Designing an antibody Fv against primosomal replication protein N

The binder covers a surface of primosomal replication protein N, from Pseudomonadota, where a proline-containing turn joins two strands, flanked by hydrophobic side chains and arginines. All structures and binding outcomes here are computed predictions, not measurements.

Target sequence: MNRMVLQAAVIERGAMRYTPAGLPALDLRLEHESTVTEAGHPRKLRLELKAVVIGPLAQRVNQVELGVPQQFAGFLASQRNGRGVVLHITELL

Starting Fv: VH: EVTLKESGPALVKPTQTLTLTCTFSGFSLNVFDLGVGWIRQPPGKALEWLANIIYDDSKIYNPSLKNRLTISKDTSKNQVVLTMTNMDPVDTATYYCARLAEYDIDVWGQGTMVTVSS VL: DIQMTQSPSSLSASVGDRVTITCLASEDIYNRLAWYQQKPGKAPKLLIYAADNLESGVPSRFSGSGSGTDYTLTISSLQPEDFATYYCQQYFSKYLTFGGGTKVEIK

The two are predicted to dock like this:
């Protein structure tokens, strides 16, 4: 199982592009802030995460208001160059 | 190992229809954001993209050739077929099929030379 | 569609030379650019994707750079196996287009 749900705001959004196969795609930078409980103690956390949307959903995500938290779902993958993780967004919840 | 191989006639007469088949292995065309496309190269000239087909049967054609091209797939046979109508000597080229991925054209077939002449 | 203008169309160079090839897009392609190497009678091989990322197995003497409309492929020290034709290709739009090619020949 590789499914992640994250409440995050889009803080950067690239121009609409296409994969070589011809699917629409958007590159994003997401920001998440929350307080969670870890080992019985509160932990405040802030996260910036690269994300990509590939396919028809990219058109909907292109209209999401910047800076406003939304719930995104998808899966995590390594970048092809091995230099980090990207969230592939498959749903707007 | 991912491979693609082009097959079809080496010689076609002007006005005839060219049909090329791409048979591939090592991947399935039912995988999201994978596609198979066709690119041609006239002798001594640059590469020209022709058409793509992806897992959901969506198709994109080079706008300058759209009226002459048809692309289709048979996922069960791992095959993609390109048809090009009204062939002319200027269409003489090596024709490649290739796998299309998120960033690039990552695997190419060896190509097949098609000559259009009387 | 997006036109890719590649220069020079050909060049002659010696082993050990630094070679620079340029590719100009007719509009911003946001680093959605690949570079391919093609040897006579062979299919193209990918060298660089996303403007500046080396494909696995490609020697480090190859590098890509640029942004916006201007992109560059550099070979820092030319080797005998690098004599080939090089193509840029954009994938920002759904209609893929290639540069005209640059033939690198032995001097």
């Amino acid at each position: 199982m590789n499914r992640m749900v994250l409440q995050a705001a889009v803080i950067e959004r690239g121009a609409m592009r296409y994969t070589p196969a011809g699917l629409p795609a958007l590159d994003l930078r997401l920001e998440h802030e929350s307080t969670v409980t870890e080992a019985g103690h509160p932990r405040k956390l802030r996260l910036e995460l690269k994300a990509v949307v590939i396919g028809p959903l990219a058109q909907r995500v292109n209209q999401v208001e910047l800076g406003v938290p939304q719930q995104f779902a998808g899966f995590l993958a390594s970048q092809r160059n091995g230099r980090g993780v990207v969230l592939h967004i498959t749903e707007l919840l | 190992e991912v491979t693609l191989k082009e097959s079809g006639p080496a010689l076609v007469k002007p006005t005839q229809t060219l049909t090329l088949t791409c048979t591939f292995s090592g991947f399935s065309l039912n995988v999201f954001d994978l596609g198979v496309g066709w690119i041609r190269q006239p002798p001594g000239k640059a590469l020209e993209w022709l058409a793509n087909i992806i897992y959901d049967d969506s198709k994109i054609y080079n706008p300058s050739l759209k009226n002459r091209l048809t692309i289709s797939k048979d996922t069960s046979k791992n095959q993609v077929v390109l048809t090009m109508t009204n062939m002319d000597p200027v269409d003489t080229a090596t024709y490649y099929c290739a796998r299309l991925a998120e960033y690039d054209i990552d695997v190419w077939g060896q190509g097949t030379m098609v000559t259009v002449s009387s | 569609d997006i036109q890719m203008t590649q220069s020079p169309s050909s060049l002659s160079a010696s082993v050990g030379d630094r070679v620079t090839i340029t590719c100009l897009a007719s509009e911003d392609i946001y680093n959605r650019l690949a570079w391919y190497q093609q040897k006579p009678g062979k299919a193209p091989k990918l060298l660089i994707y996303a403007a500046d990322n080396l494909e696995s197995g490609v020697p480090s003497r190859f590098s890509g750079s640029g942004s916006g409309t201007d992109y560059t492929l550099t070979i820092s020290s030319l080797q005998p196996e690098d004599f080939a034709t090089y193509y840029c290709q954009q994938y920002f739009s759904k209609y893929l287009t290639f540069g005209g090619g640059t033939k690198v020949e032995i001097k």

Numbering runs sequentially along each chain, and binder residues are labelled heavy or light. The heavy loops surround target Thr19 to Leu23 and reach target Ile54. Light CDR1 and CDR3 cover target Ala15 to Tyr18, and both chains meet target Arg80. Each candidate is built on the current lead, initially the starting Fv, and compared with it.

1. Heavy Leu100→Val + light Leu96→Ile is predicted to weaken binding greatly. In the current lead, heavy Leu100 rests against target Pro20 and Ala21, while light Leu96 grazes that proline. The candidate cannot be placed reliably on the target, so its contacts offer no explanation.

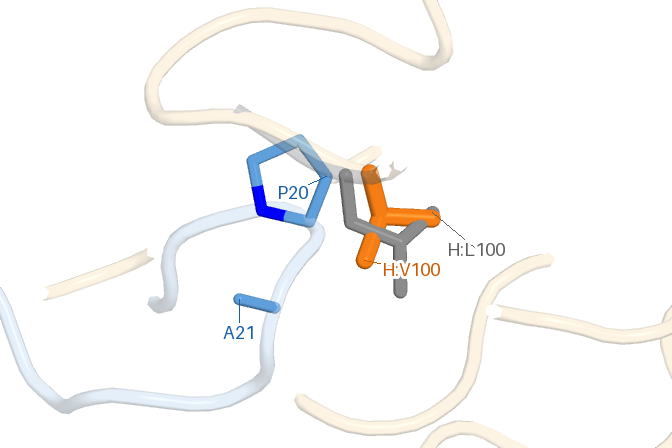
Heavy Leu100→Val beside target Pro20 and Ala21, with the old side chain gray, the new one orange and target residues blue. Here and below, any dashes link polar atoms that lie close in one sampled model; only those that persist from model to model count as bonds in the text.

2. Light Phe92→Ile scores below the current lead. The backbone hydrogen bond with target Tyr18 and packing against target Arg17 survive, but contact with target Ala15 and Met16 is lost. A broad aromatic ring probably covers this stretch better than compact isoleucine.

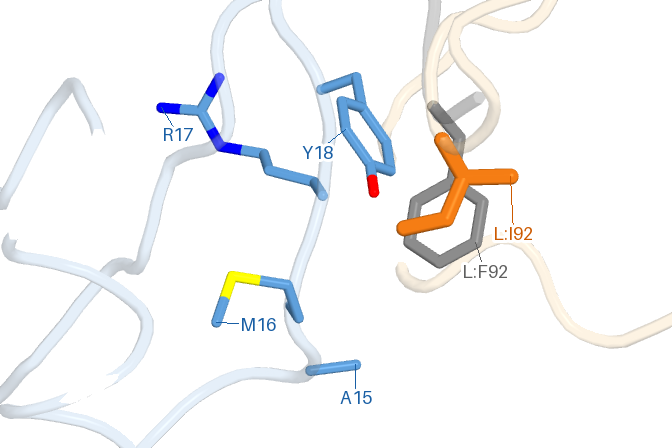
Light Phe92→Ile with target Ala15, Met16, Arg17 and Tyr18.

3. With heavy Leu100→Val alone, predicted binding is reduced. Valine still meets target Pro20 and Ala21, so no lost partner explains the result. Its branching next to the backbone may fit this loop poorly.

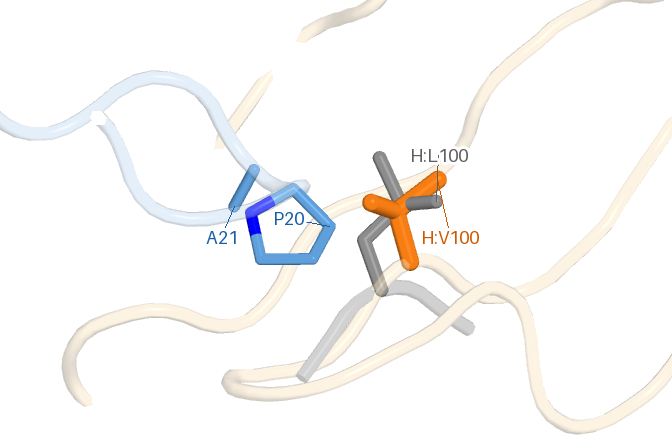
Heavy Leu100→Val with target Pro20 and Ala21.

4. Heavy Val31→Thr + heavy Asp104→Ala is predicted to strengthen binding, and both changes are kept. Heavy position 31 has no lasting target contact in either form. Heavy position 104 gives up a salt bridge to target Arg80 and only brushes target Pro20, while heavy Tyr103 gains a hydrogen bond to that arginine. Burying a carboxylate means stripping away its water, a cost the bridge may not have repaid, but neither change is tested alone.

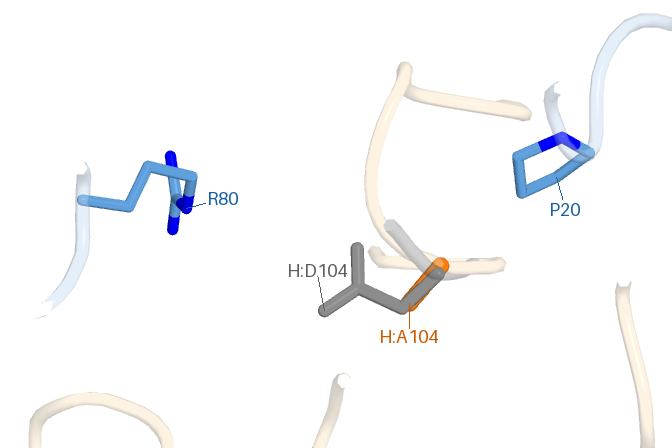
Heavy Asp104→Ala with target Pro20 and Arg80.

5. Light Arg32→Lys + light Leu96→Val reduces predicted binding. Like arginine, the lysine lies against positively charged target Arg17 and forms a salt bridge with target Asp27. Light position 96 still grazes target Pro20. These matching contacts leave the loss unexplained.

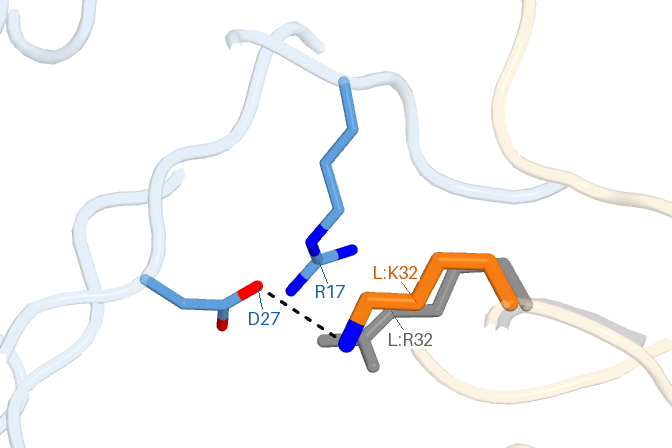
Light Arg32→Lys with target Arg17 and Asp27.

6. Light Tyr91→His + light Lys94→Pro scores far below the current lead. The histidine stays against target Pro20 and adds a hydrogen bond to the backbone of target Tyr18, a residue that light position 94 still contacts. Light Tyr49 gains a bond to the backbone of target Asn81, while heavy Tyr103 loses its bond to target Arg80. Proline may constrain the loop unfavorably, though the two changes cannot be separated.

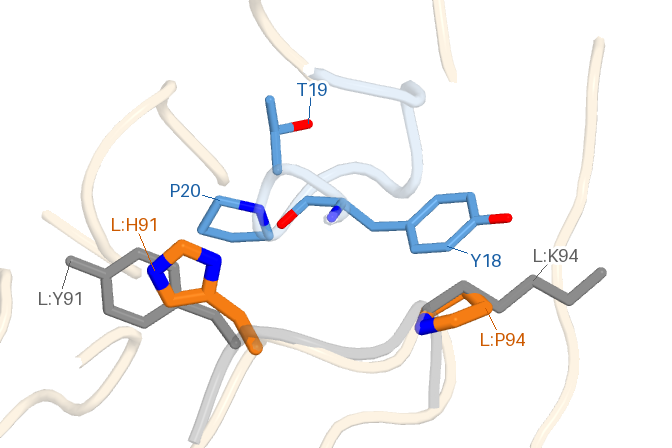
Light Tyr91→His + light Lys94→Pro with target Tyr18, Thr19 and Pro20.

7. For light Phe92→Tyr + light Ser93→Thr, predicted binding is sharply reduced. The tyrosine keeps the contact with target Arg17 and the backbone bond to target Tyr18, which light position 93 still only skims. Both light position 92 and light Tyr30 lose target Ala15, although heavy Asp33 gains contact with target Leu23. The added hydroxyl or methyl may displace this edge of the interface.

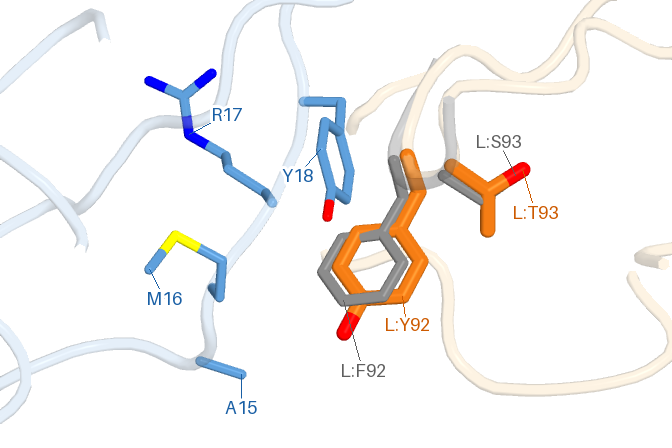
Light Phe92→Tyr + light Ser93→Thr with target Ala15 to Tyr18.

8. Heavy Ile54→Leu + heavy Tyr103→Met is predicted to weaken binding. Leucine retains contact with target Ala21 and Leu23. Methionine lies against target Arg80 but lacks tyrosine's hydrogen bond to it. Heavy Asp33 gains a bond to target Thr19 and packing there and on target Leu23, yet heavy Leu100 loses target Pro20 and heavy Glu102 loses target Ile54. The losses cluster in heavy CDR3, which suggests, without isolating it, that methionine is the costlier change.

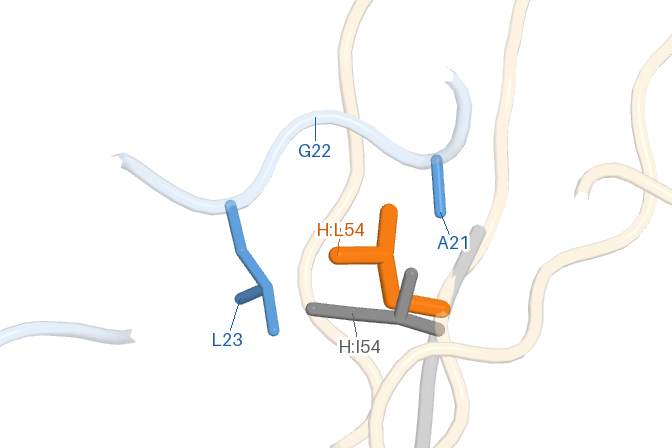
Heavy Ile54→Leu with target Ala21, Gly22 and Leu23.

9. Light Tyr91→Asp improves predicted binding and is carried forward. Aspartate preserves the contact with target Pro20. Light Tyr49 gains a hydrogen bond to the backbone of target Asn81, while light Arg32 loses its salt bridge to target Asp27. The new negative charge might ease repulsion between light Arg32 and target Arg17, although no direct contact demonstrates this.

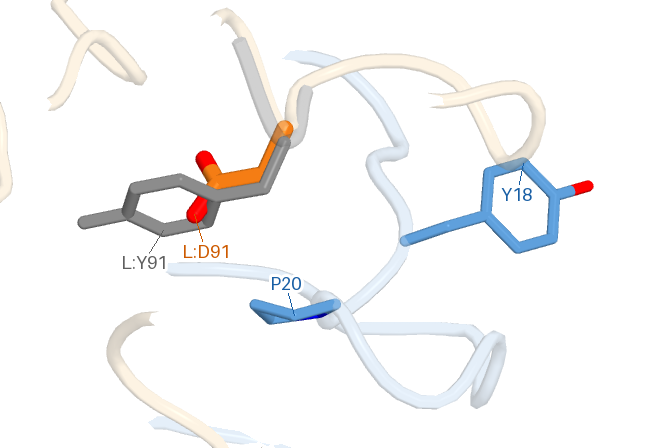
Light Tyr91→Asp with target Tyr18 and Pro20.

10. Heavy Asn52→Tyr + heavy Glu102→His + light Tyr30→Met + light Glu55→Asp scores far below the current lead. In order, the original residues bond to the backbone of target Pro20, contact target Ile54, contact target Ala15 and pair with the charge of target Arg80. No dependable bound structure emerges for the candidate, so the damage cannot be assigned to any one change.

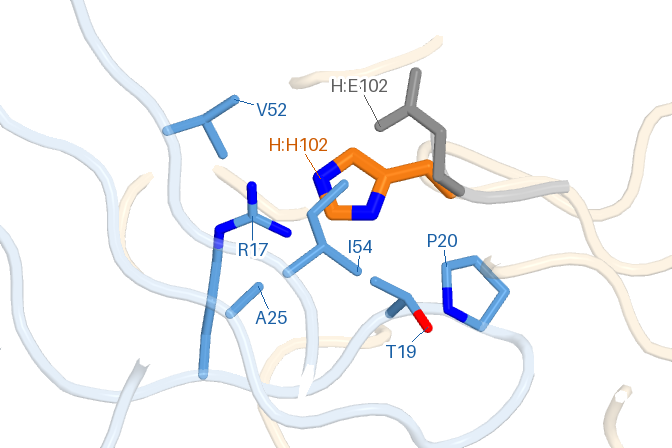
Heavy Glu102→His, laid onto the earlier design's pose, with target residues including Thr19, Pro20 and Ile54.

11. Heavy Leu34→Val + heavy Ile54→Leu + heavy Tyr55→Phe + heavy Leu100→Ala is predicted to strengthen binding, and all four enter the current lead. Heavy Leu54 adds target Gly22 to its contacts with target Ala21 and Leu23, and heavy Phe55 reaches target Leu23, where tyrosine had no steady partner. Heavy Ala100 still meets target Pro20 and Ala21, and heavy position 34 remains marginal. Heavy Asp33 gains a bond to target Thr19 and nearby packing, while light Tyr49 loses its backbone bond and light Leu96 its packing on target Pro20. Together the changes may seat the turn more snugly against nonpolar side chains.

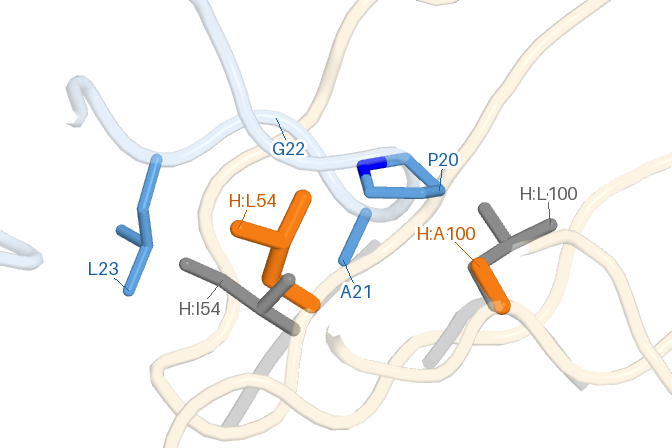
Heavy Ile54→Leu + heavy Leu100→Ala with target Pro20 to Leu23.

12. Heavy Asp33→Val leaves predicted binding essentially unchanged, and aspartate stays. Valine keeps the packing on target Thr19 and Leu23 but loses the hydrogen bond to the former and the contact with target Ile54. Easier burial of a nonpolar group may offset those losses.

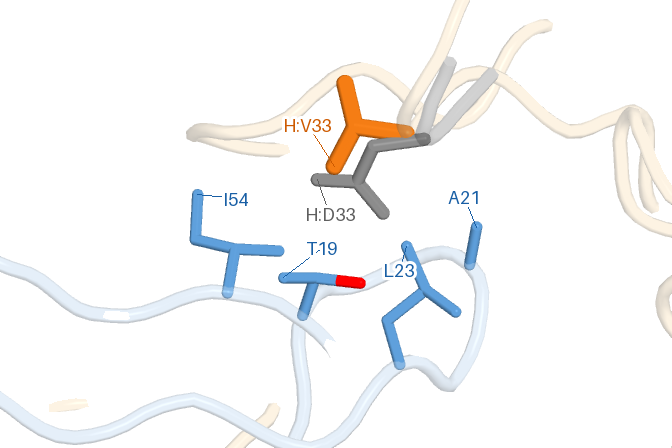
Heavy Asp33→Val with target Thr19, Ala21, Leu23 and Ile54.

13. With light Arg32→Asn, predicted binding is reduced. The shorter side chain removes a positive charge beside target Arg17 but hardly reaches that residue, and light Phe92 loses target Met16. Arginine's packing appears to be worth more than the repulsion costs.

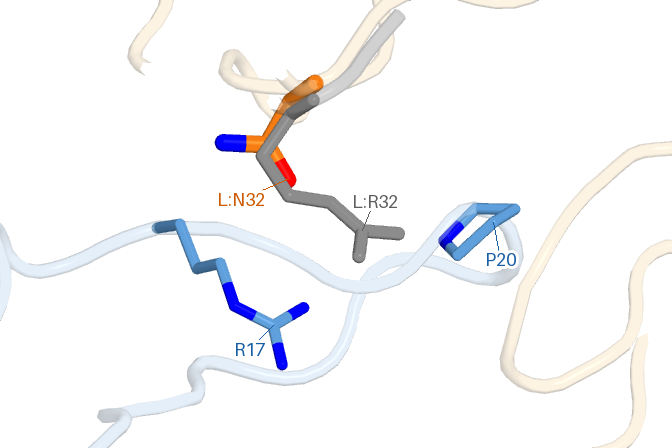
Light Arg32→Asn with target Arg17 and Pro20.

14. Heavy Phe55→Leu + heavy Glu102→Val + light Arg32→Trp + light Asp91→Gln is predicted to weaken binding greatly. The valine contacts target Thr19 as well as Ile54, the tryptophan covers target Arg17 and Asp27, and the glutamine retains target Pro20. Light Tyr49 and Leu96 also regain contacts. However, heavy positions 55 and 33 both lose target Leu23, and heavy Asp33 loses its hold on target Thr19. These losses, or the missing charge at light position 91, may outweigh the gains.

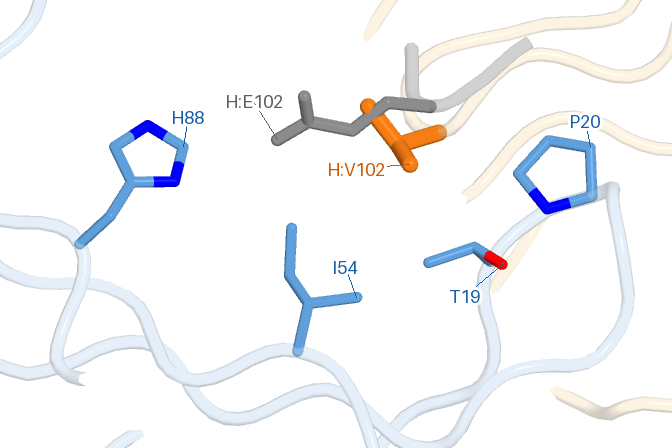
Heavy Glu102→Val with target Thr19, Pro20, Ile54 and His88.

15. Heavy Phe32→Ser + light Arg32→Phe scores below the current lead. The new light-chain ring keeps contact with target Arg17. Serine only brushes target Leu23, whereas heavy Phe32 covered both target Leu23 and Ile54, and heavy Asp33 again loses target Thr19 and Leu23. Uncovering this hydrophobic patch is a plausible cause, though either change could contribute.

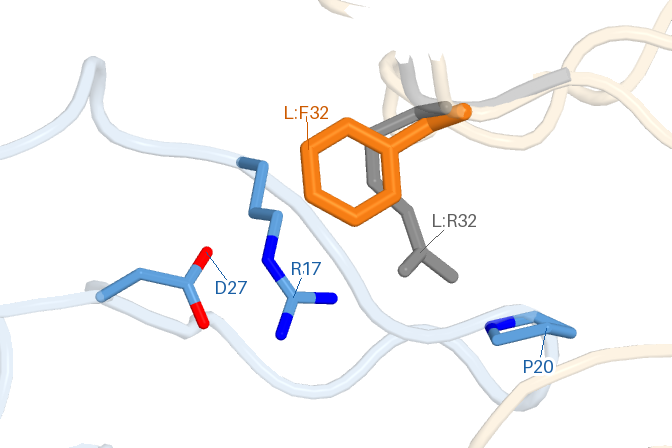
Light Arg32→Phe with target Arg17, Pro20 and Asp27.

The best design is candidate 11, which scores far above the start and has a confidently predicted interface. It carries heavy Val31→Thr + Leu34→Val + Ile54→Leu + Tyr55→Phe + Leu100→Ala + Asp104→Ala, together with light Tyr91→Asp.

Final Fv: VH: EVTLKESGPALVKPTQTLTLTCTFSGFSLNTFDVGVGWIRQPPGKALEWLANILFDDSKIYNPSLKNRLTISKDTSKNQVVLTMTNMDPVDTATYYCARAAEYAIDVWGQGTMVTVSS VL: DIQMTQSPSSLSASVGDRVTITCLASEDIYNRLAWYQQKPGKAPKLLIYAADNLESGVPSRFSGSGSGTDYTLTISSLQPEDFATYYCQQDFSKYLTFGGGTKVEIK

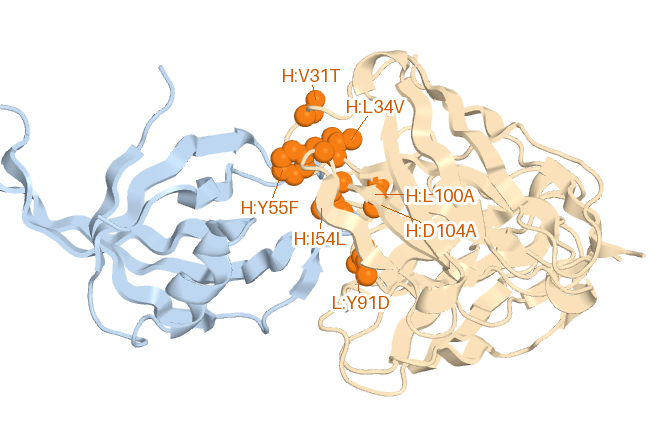
The final complex, with the target pale blue, the binder pale orange and side chains that differ from the start as orange spheres.

The predictions favor hydrophobic cover for target Leu23 from heavy Phe32, Leu54 and Phe55. At the target's turn, they favor small heavy Ala100, with heavy Asn52 bonding to the backbone, and acidic light Asp91, the only improvement isolated by a single change. Along target Ala15 to Tyr18, they prefer the ring of light Phe92 and the reach of light Arg32. Heavy Tyr103 lies against target Arg80, where a salt bridge from heavy position 104 appears dispensable. Heavy position 33 accepts aspartate or valine.

The predictions disfavor heavy Val100, light Ile92 and light Asn32 individually. Heavy Ser32, heavy Met103, light Tyr92 and light Pro94 are suspect only from combined changes. Overall, they favor preserving close packing around the target's turn and strands over simply adding hydrogen bonds or removing a like charge.